The target is the putative phosphatase YieH from Flavobacteriaceae, or possibly one domain of it. Its binding site is largely helical and mixes charged, polar and nonpolar side chains. The binder is a 124-residue nanobody, numbered sequentially along its chain rather than by an antibody scheme.

Target sequence: MKQYKCVIFDCDGVLVDSEPVSIQVLVDIANEYGANIDLAYGMEHFKGSFFDACKRMISELAQKELPDSLESEYRQRSLKLLKKI

Starting nanobody: QVQLQESGGGLVQAGGSLRLSCTVSGRTDSPFAMGWFRQAAGKGREFVAAMYWRSGSAYHTDSVKGRFTISKDSAKNTMYLQMNSLKPEDTAVYYCAHLLTLGSYITEDLAENWGQGTQVTVSS

Folding the sequences together gives this model.
Amino acid sequence: MKQYKCVIFDCDGVLVDSEPVSIQVLVDIANEYGANIDLAYGMEHFKGSFFDACKRMISELAQKELPDSLESEYRQRSLKLLKKI
Amino acid sequence: QVQLQESGGGLVQAGGSLRLSCTVSGRTDSPFAMGWFRQAAGKGREFVAAMYWRSGSAYHTDSVKGRFTISKDSAKNTMYLQMNSLKPEDTAVYYCAHLLTLGSYITEDLAENWGQGTQVTVSS
């Protein structure tokens, strides 16, 4: 039984899962806001980090405020993608 | 319920241009990524181009860079593929799709929904 701890723990201190799928989802979200990064960047900077720290990094890269719903969106998309692979 | 409809295919001579459209209808959440794939006779579907919907950031496979341009009109929920300098090897059925990711996992297995396809035929 494998669970993504950062997806399950929807709060302060939630860690981003180290699985490439979870990092790719966060990279996809970042690029939707205009950060223009790739998986290698995500693996280096998001892996093992708290979600709030990643959100701040993405906000700075994209030069945009990010919605409060971002963590929920990340969790939902991560689960959906995992079910397909 | 959710449908993707391609249009704009046809017969064109080599060197010519076509613009494909993909319109989303039915119940759909805001798509985060959409793309174009193509399938030549007797081959599997191959990636052509894709974009992140919100930002407009676009990616094209190497064989079409400089010739094809993906774009969108958010108000019309429509994605486009402008195809210039067409070659006979571009002949295929072109499909649009909702994509779950634009990373290294861009395969037909990671598409959420597909259109019906539009034929593009490039004569020499």

Nothing here is measured: all structures and effects on binding are model predictions. Each design is built on and compared with the reference, the best design so far. Mutations always belong to the binder.

## Design 1: A33P

The binder's Ala33, in CDR1, has no steady contact with the target. If A33P is made, binding is likely to be better. Pro33 only grazes the target's Glu32 and Arg77, and the binder's Ala111 loses a backbone hydrogen bond to target Lys84. Contacts therefore hardly explain the gain, although proline may stiffen the loop in a useful shape. This design becomes the reference.

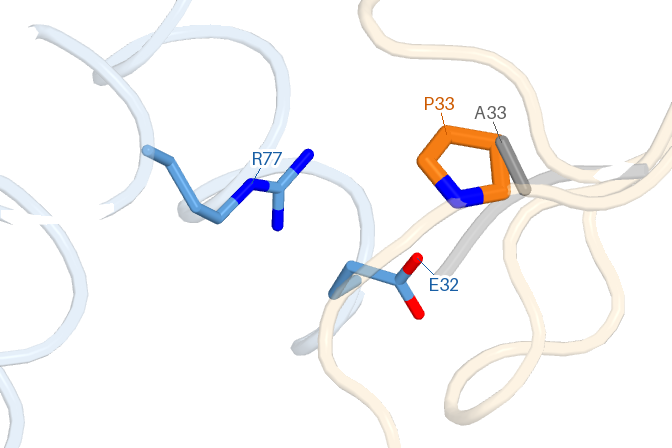
A33P near Glu32 and Arg77, with the old side chain in gray, the new one in orange and target residues in blue. Throughout, dashed lines are the polar contacts of just the one model drawn; the discussion ignores those that don't recur across predictions.

## Design 2: T101S

In CDR3, Thr101 hydrogen bonds to the target's Asp28 and rests against its Leu81. The interface after T101S is plausibly as stable as before. Serine keeps the hydrogen bond but loses the Leu81 contact, suggesting that the hydroxyl matters more than the methyl group. The reference is unchanged.

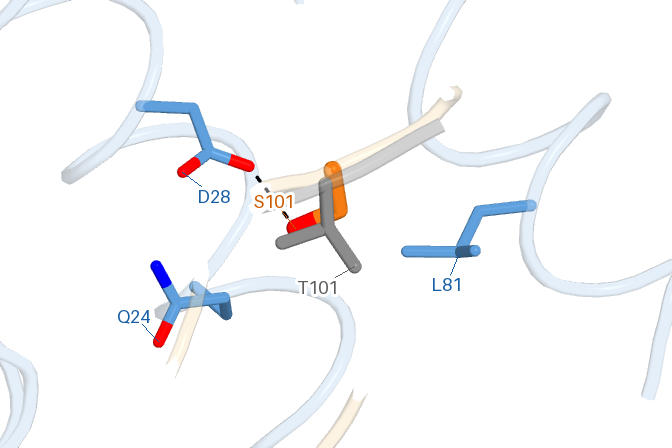
T101S with target Gln24, Asp28 and Leu81.

## Design 3: P31H/F32L/L100R/L102I

In CDR1, Pro31 touches the target's Glu73 and bonds through its backbone to Arg77, which Phe32 also contacts. In CDR3, Leu100 lies against target Lys80, Leu81 and Lys84, while the Leu102 backbone bonds to Asp28. The predicted effect of P31H/F32L/L100R/L102I on binding is a large reduction. No reliable bound arrangement emerges, and the set is discarded. Arginine near two lysines could be repelled, but no single mutation can be blamed.

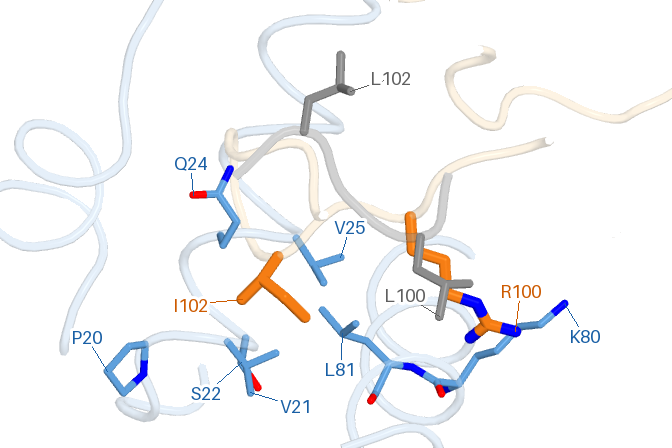
L100R and L102I, laid onto the earlier design's pose, near target Gln24, Val25, Lys80 and Leu81.

## Design 4: Y52F

Tyr52, in CDR2, hydrogen bonds to the target's Asp28 and Asn31 and packs against both and Glu32. If Y52F is made, binding is likely to be much poorer. The model cannot place this binder with confidence. Phenylalanine lacks only the hydroxyl, so that group probably anchors the ring on this polar surface. Tyrosine stays.

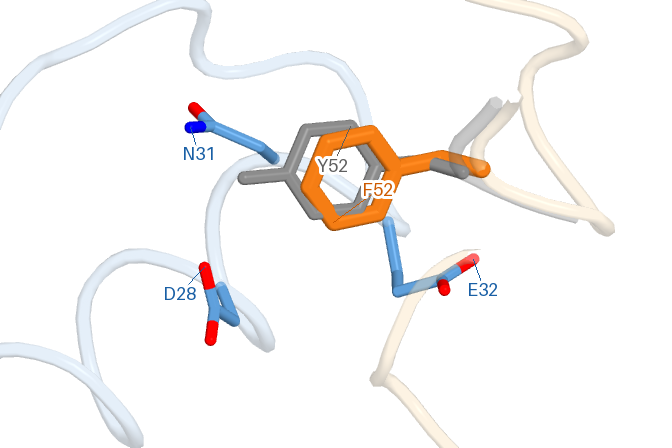
Y52F, laid onto the earlier design's pose, beside target Asp28, Asn31 and Glu32.

## Design 5: P31I

The binder's Pro31 contacts target Glu73 and makes a backbone hydrogen bond to Arg77. The interface after P31I is plausibly less stable. Isoleucine keeps both interactions, so the contacts leave the decline unexplained. The mutation is not adopted.

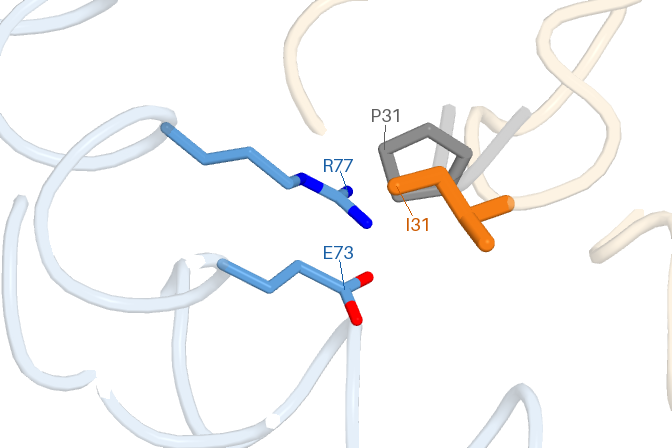
P31I beside target Glu73 and Arg77.

## Design 6: T101R

The binder's Thr101 sits between the target's Asp28, its hydrogen bond partner, and Leu81. Judged against the reference, the predicted effect of T101R is a large reduction in binding. No dependable pose is found, and the mutation is dropped. Although arginine could in principle pair with aspartate, a space that accepts threonine and serine is probably too tight for it.

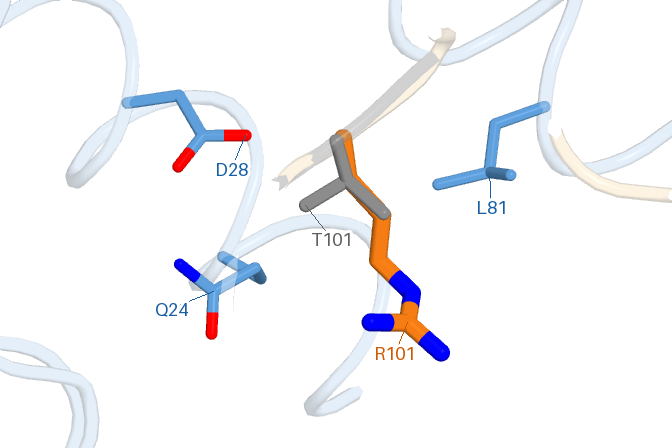
T101R with target Gln24, Asp28 and Leu81.

## Design 7: R54H

Arg54, in CDR2, packs against the target's Glu32 and Tyr33, hydrogen bonds to Tyr33 and forms a salt bridge with Glu73. Its backbone also bonds to Glu32. If R54H is made, binding is likely to be far poorer. Histidine retains only the Glu32 interactions. Lost reach toward Tyr33 and Glu73 may contribute in this reference, as may an awkward fit of the ring. Arginine is kept.

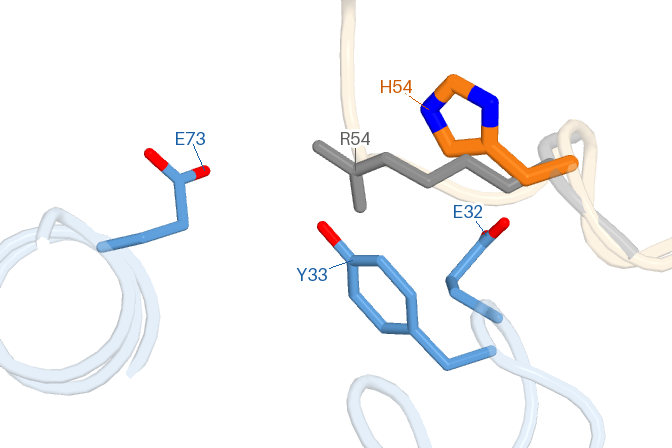
R54H with target Glu32, Tyr33 and Glu73.

## Design 8: Y52S

The binder's Tyr52 supplies both packing and hydrogen bonds around target Asp28, Asn31 and Glu32. The interface after Y52S is plausibly much less stable. The complex cannot be modelled with confidence, and the reference stands. Serine has a hydroxyl, but presumably cannot carry it far enough or replace the ring's surface.

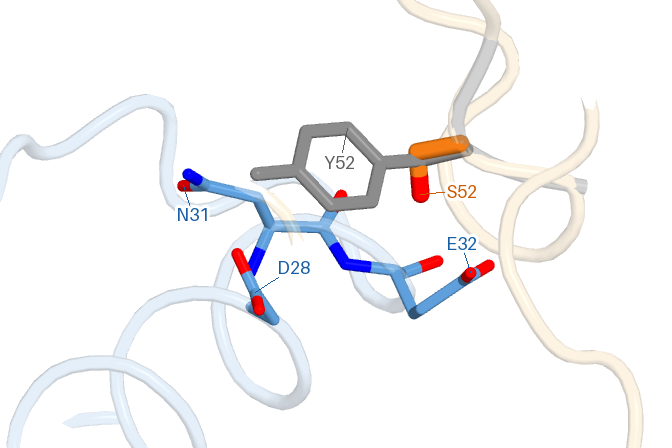
Y52S, laid onto the earlier design's pose, near target Asp28, Asn31 and Glu32.

## Design 9: S57I

Ser57, in CDR2, only brushes the target's Asn31. The predicted effect of S57I on binding is an improvement. Isoleucine settles against Gly34 and Asn36 in a target loop. Glycine leaves the backbone exposed, and a larger nonpolar side chain probably covers surface that serine cannot reach. S57I joins A33P in the reference.

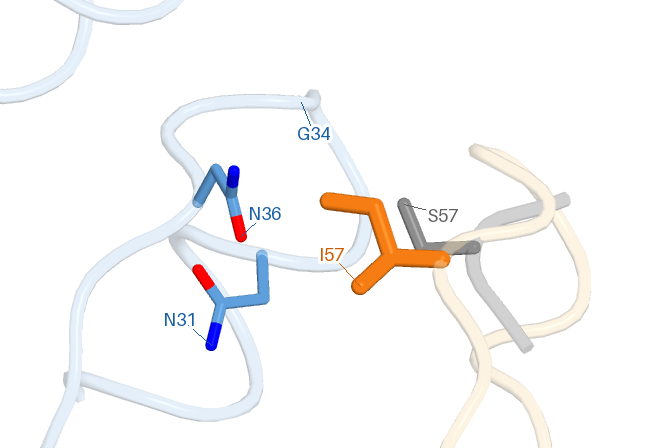
S57I with target Asn31, Gly34 and Asn36.

## Design 10: P31V/T101S/G103A

In this reference, Pro31 lightly touches the target's Glu32, Glu73 and Arg77. Thr101 engages target Asp28 and Leu81, and Gly103 skims Gln24 and Asp28. If P31V/T101S/G103A is made, binding is likely to be better.

Val31 makes a backbone hydrogen bond to Arg77, and Ser101 preserves both of threonine's contacts. Ala103 packs against Gln24 and Val27 and bonds through its backbone to Asp28, while the binder's Ser104 gains a hydrogen bond to Gln24. The added methyl group may seat CDR3 more snugly on the helix, but no variant isolates it. All three mutations are carried forward.

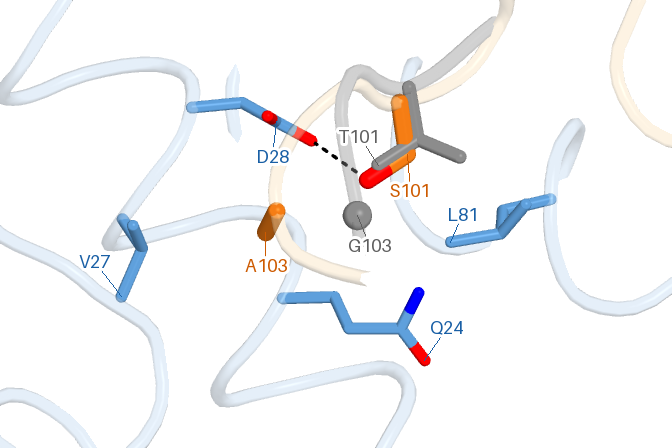
T101S and G103A with target Gln24, Val27, Asp28 and Leu81.

## Design 11: S55Y

Ser55, in CDR2, hydrogen bonds to the backbone of target Asn31, and both touches Glu32 and shares a backbone-to-backbone bond with it. The interface after S55Y is plausibly far less stable. Tyrosine loses these interactions and lies against the target's Tyr33 and Lys64 instead. Its bulk probably prevents the close approach that the backbone bonds require, so serine remains.

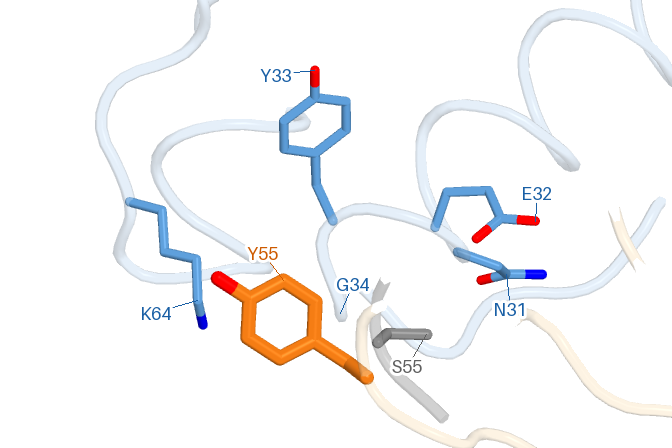
S55Y with target Asn31, Glu32, Tyr33 and Lys64.

## Design 12: L102I/S104G/Y105R/E112D

Within CDR3, the Leu102 backbone bonds to target Asp28, Ser104 bonds to Gln24, Tyr105 has no lasting contact, and Glu112 forms a salt bridge with Lys80. The predicted effect of L102I/S104G/Y105R/E112D on binding is an improvement.

Ile102 keeps the backbone bond, and the binder's Ser101 now packs against Gln24. However, Gly104 merely grazes Gln24 and Leu39, Arg105 makes no steady contact, and Asp112 only brushes Lys80 and Lys84. With two polar interactions lost, the contacts do not account for the gain, which might reflect loop shape. All four mutations enter the reference.

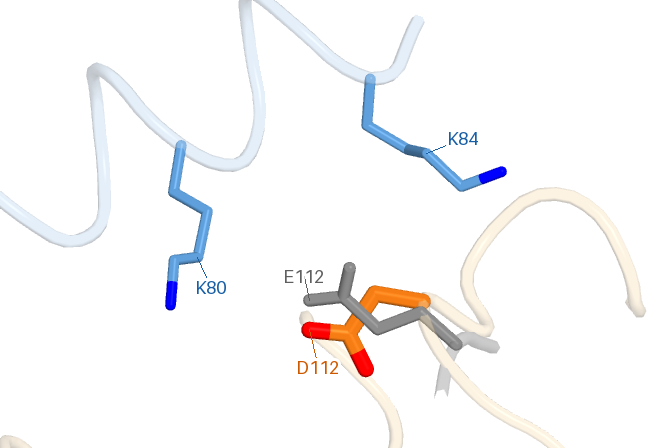
E112D beside target Lys80 and Lys84.

## Design 13: Y59L/A103N/D112W

The binder's Tyr59 is in slight contact with target Asn31 and Ile37, as is Asp112 with Lys80 and Lys84. Ala103 packs against Gln24 and Val27, with a backbone bond to Asp28. If Y59L/A103N/D112W is made, binding is likely to be poorer.

Asn103 adds hydrogen bonds to Asp28 and the Gln24 backbone, and Trp112 rests on Lys80. Leu59 has no steady contact, and the binder's Ile57 loses its packing against Asn31. The new bonds may not repay the cost of removing water from polar groups, though the mutations' effects cannot be separated. None is retained.

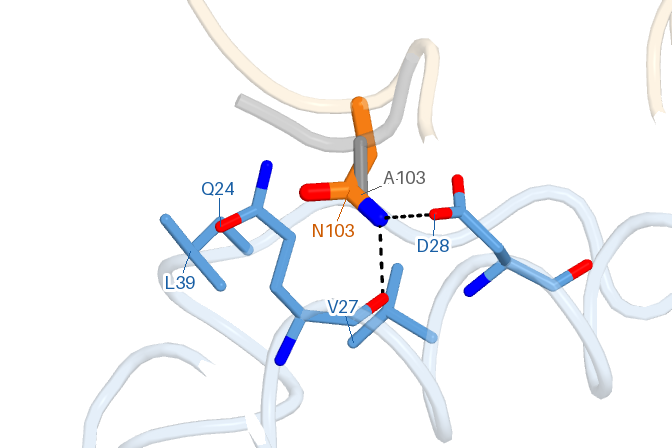
A103N with target Gln24, Val27, Asp28 and Leu39.

## Design 14: Y52H

The binder's Tyr52 now hydrogen bonds to target Asp28 and still packs against Asp28, Asn31 and Glu32. The interface after Y52H is plausibly much less stable. Histidine touches the same residues but bonds to Glu32 instead, and is rejected. Together with the phenylalanine and serine designs, this suggests that the position needs a ring-mounted hydroxyl able to reach Asp28.

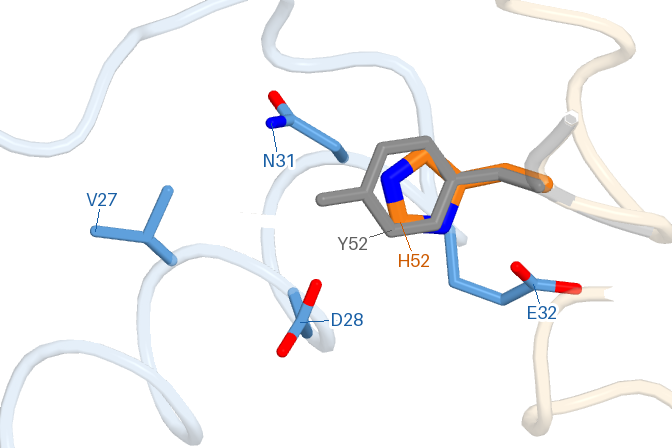
Y52H with target Asp28, Asn31 and Glu32.

## Design 15: L100V

The binder's Leu100 lies against the target's Lys80, Leu81 and Lys84. The predicted effect of L100V on binding is neutral. Valine keeps Leu81 and Lys84 but loses Lys80, and the binder's Ser101 stops packing against Gln24. A smaller nonpolar group apparently covers enough of this patch. The reference keeps leucine.

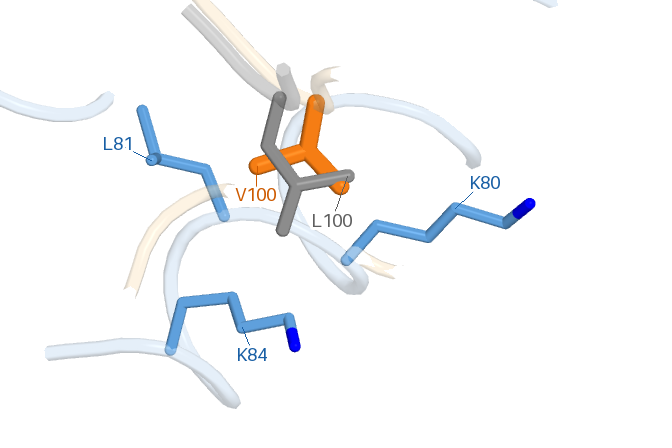
L100V with target Lys80, Leu81 and Lys84.

## Design 16: R54E

In the current reference, Arg54 packs against target Glu32 and Tyr33 and bonds through its backbone to Glu32, but no longer pairs with Glu73. If R54E is made, binding is likely to be comparable. Glutamate keeps only the backbone bond, suggesting that positive charge is dispensable here. Histidine's poor result may reflect its shape or the earlier reference, in which there was a salt bridge to lose. R54E is not adopted.

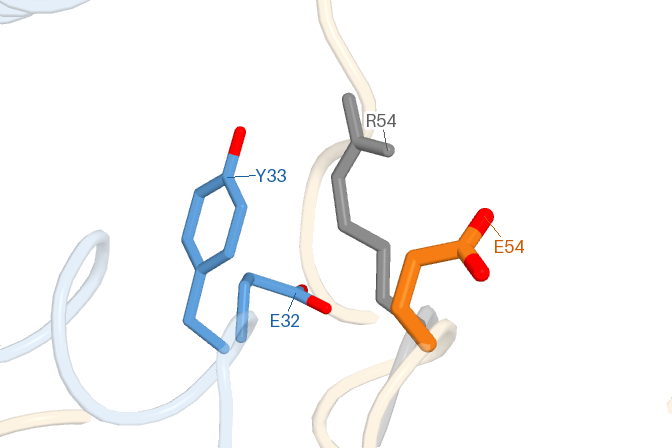
R54E beside target Glu32 and Tyr33.

## The resulting design and its interface

The best overall is design 12, carrying P31V/A33P/S57I/T101S/L102I/G103A/S104G/Y105R/E112D. It is predicted to bind far better than the starting nanobody, with a confidently modelled interface.

Final sequence: QVQLQESGGGLVQAGGSLRLSCTVSGRTDSVFPMGWFRQAAGKGREFVAAMYWRSGIAYHTDSVKGRFTISKDSAKNTMYLQMNSLKPEDTAVYYCAHLLSIAGRITEDLADNWGQGTQVTVSS

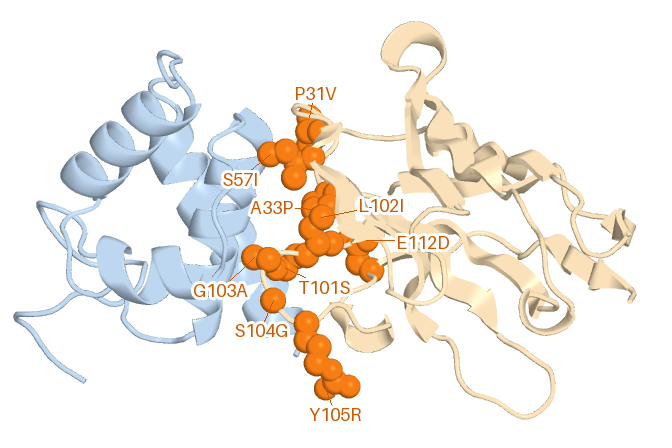
The final complex, with the target in pale blue, the binder in pale orange and side chains that differ from the start as orange spheres.

The predictions favor a binder that closely follows the target helix running from Gln24 to Tyr33. The target's Asp28 is central, making hydrogen bonds with binder Tyr52, Ser101 and the backbones of Ile102 and Ala103. Target Glu32 bonds to the binder's backbone at positions 53 to 55. On the binder, the preferred side chains are tyrosine at 52, a small hydroxyl-bearing residue at 101 and serine at 55.

Nonpolar contacts surround this polar core. The models favor isoleucine at binder position 57 against the Gly34 loop, and leucine or valine at 100 against target Leu81 and Lys84. Ala103 fits against Gln24 and Val27, although it is tested only in combination. In CDR1, proline is favored at 33, while Val31 and Phe32 meet the target's Arg77.

The predictions argue against replacing the binder's Tyr52, adding bulk at 55 or 101, or placing histidine at 54 or isoleucine at 31. Although the site is rich in charge, the best design has no steady salt bridge, so close fit and well-placed hydrogen bonds appear to matter more than charge pairing.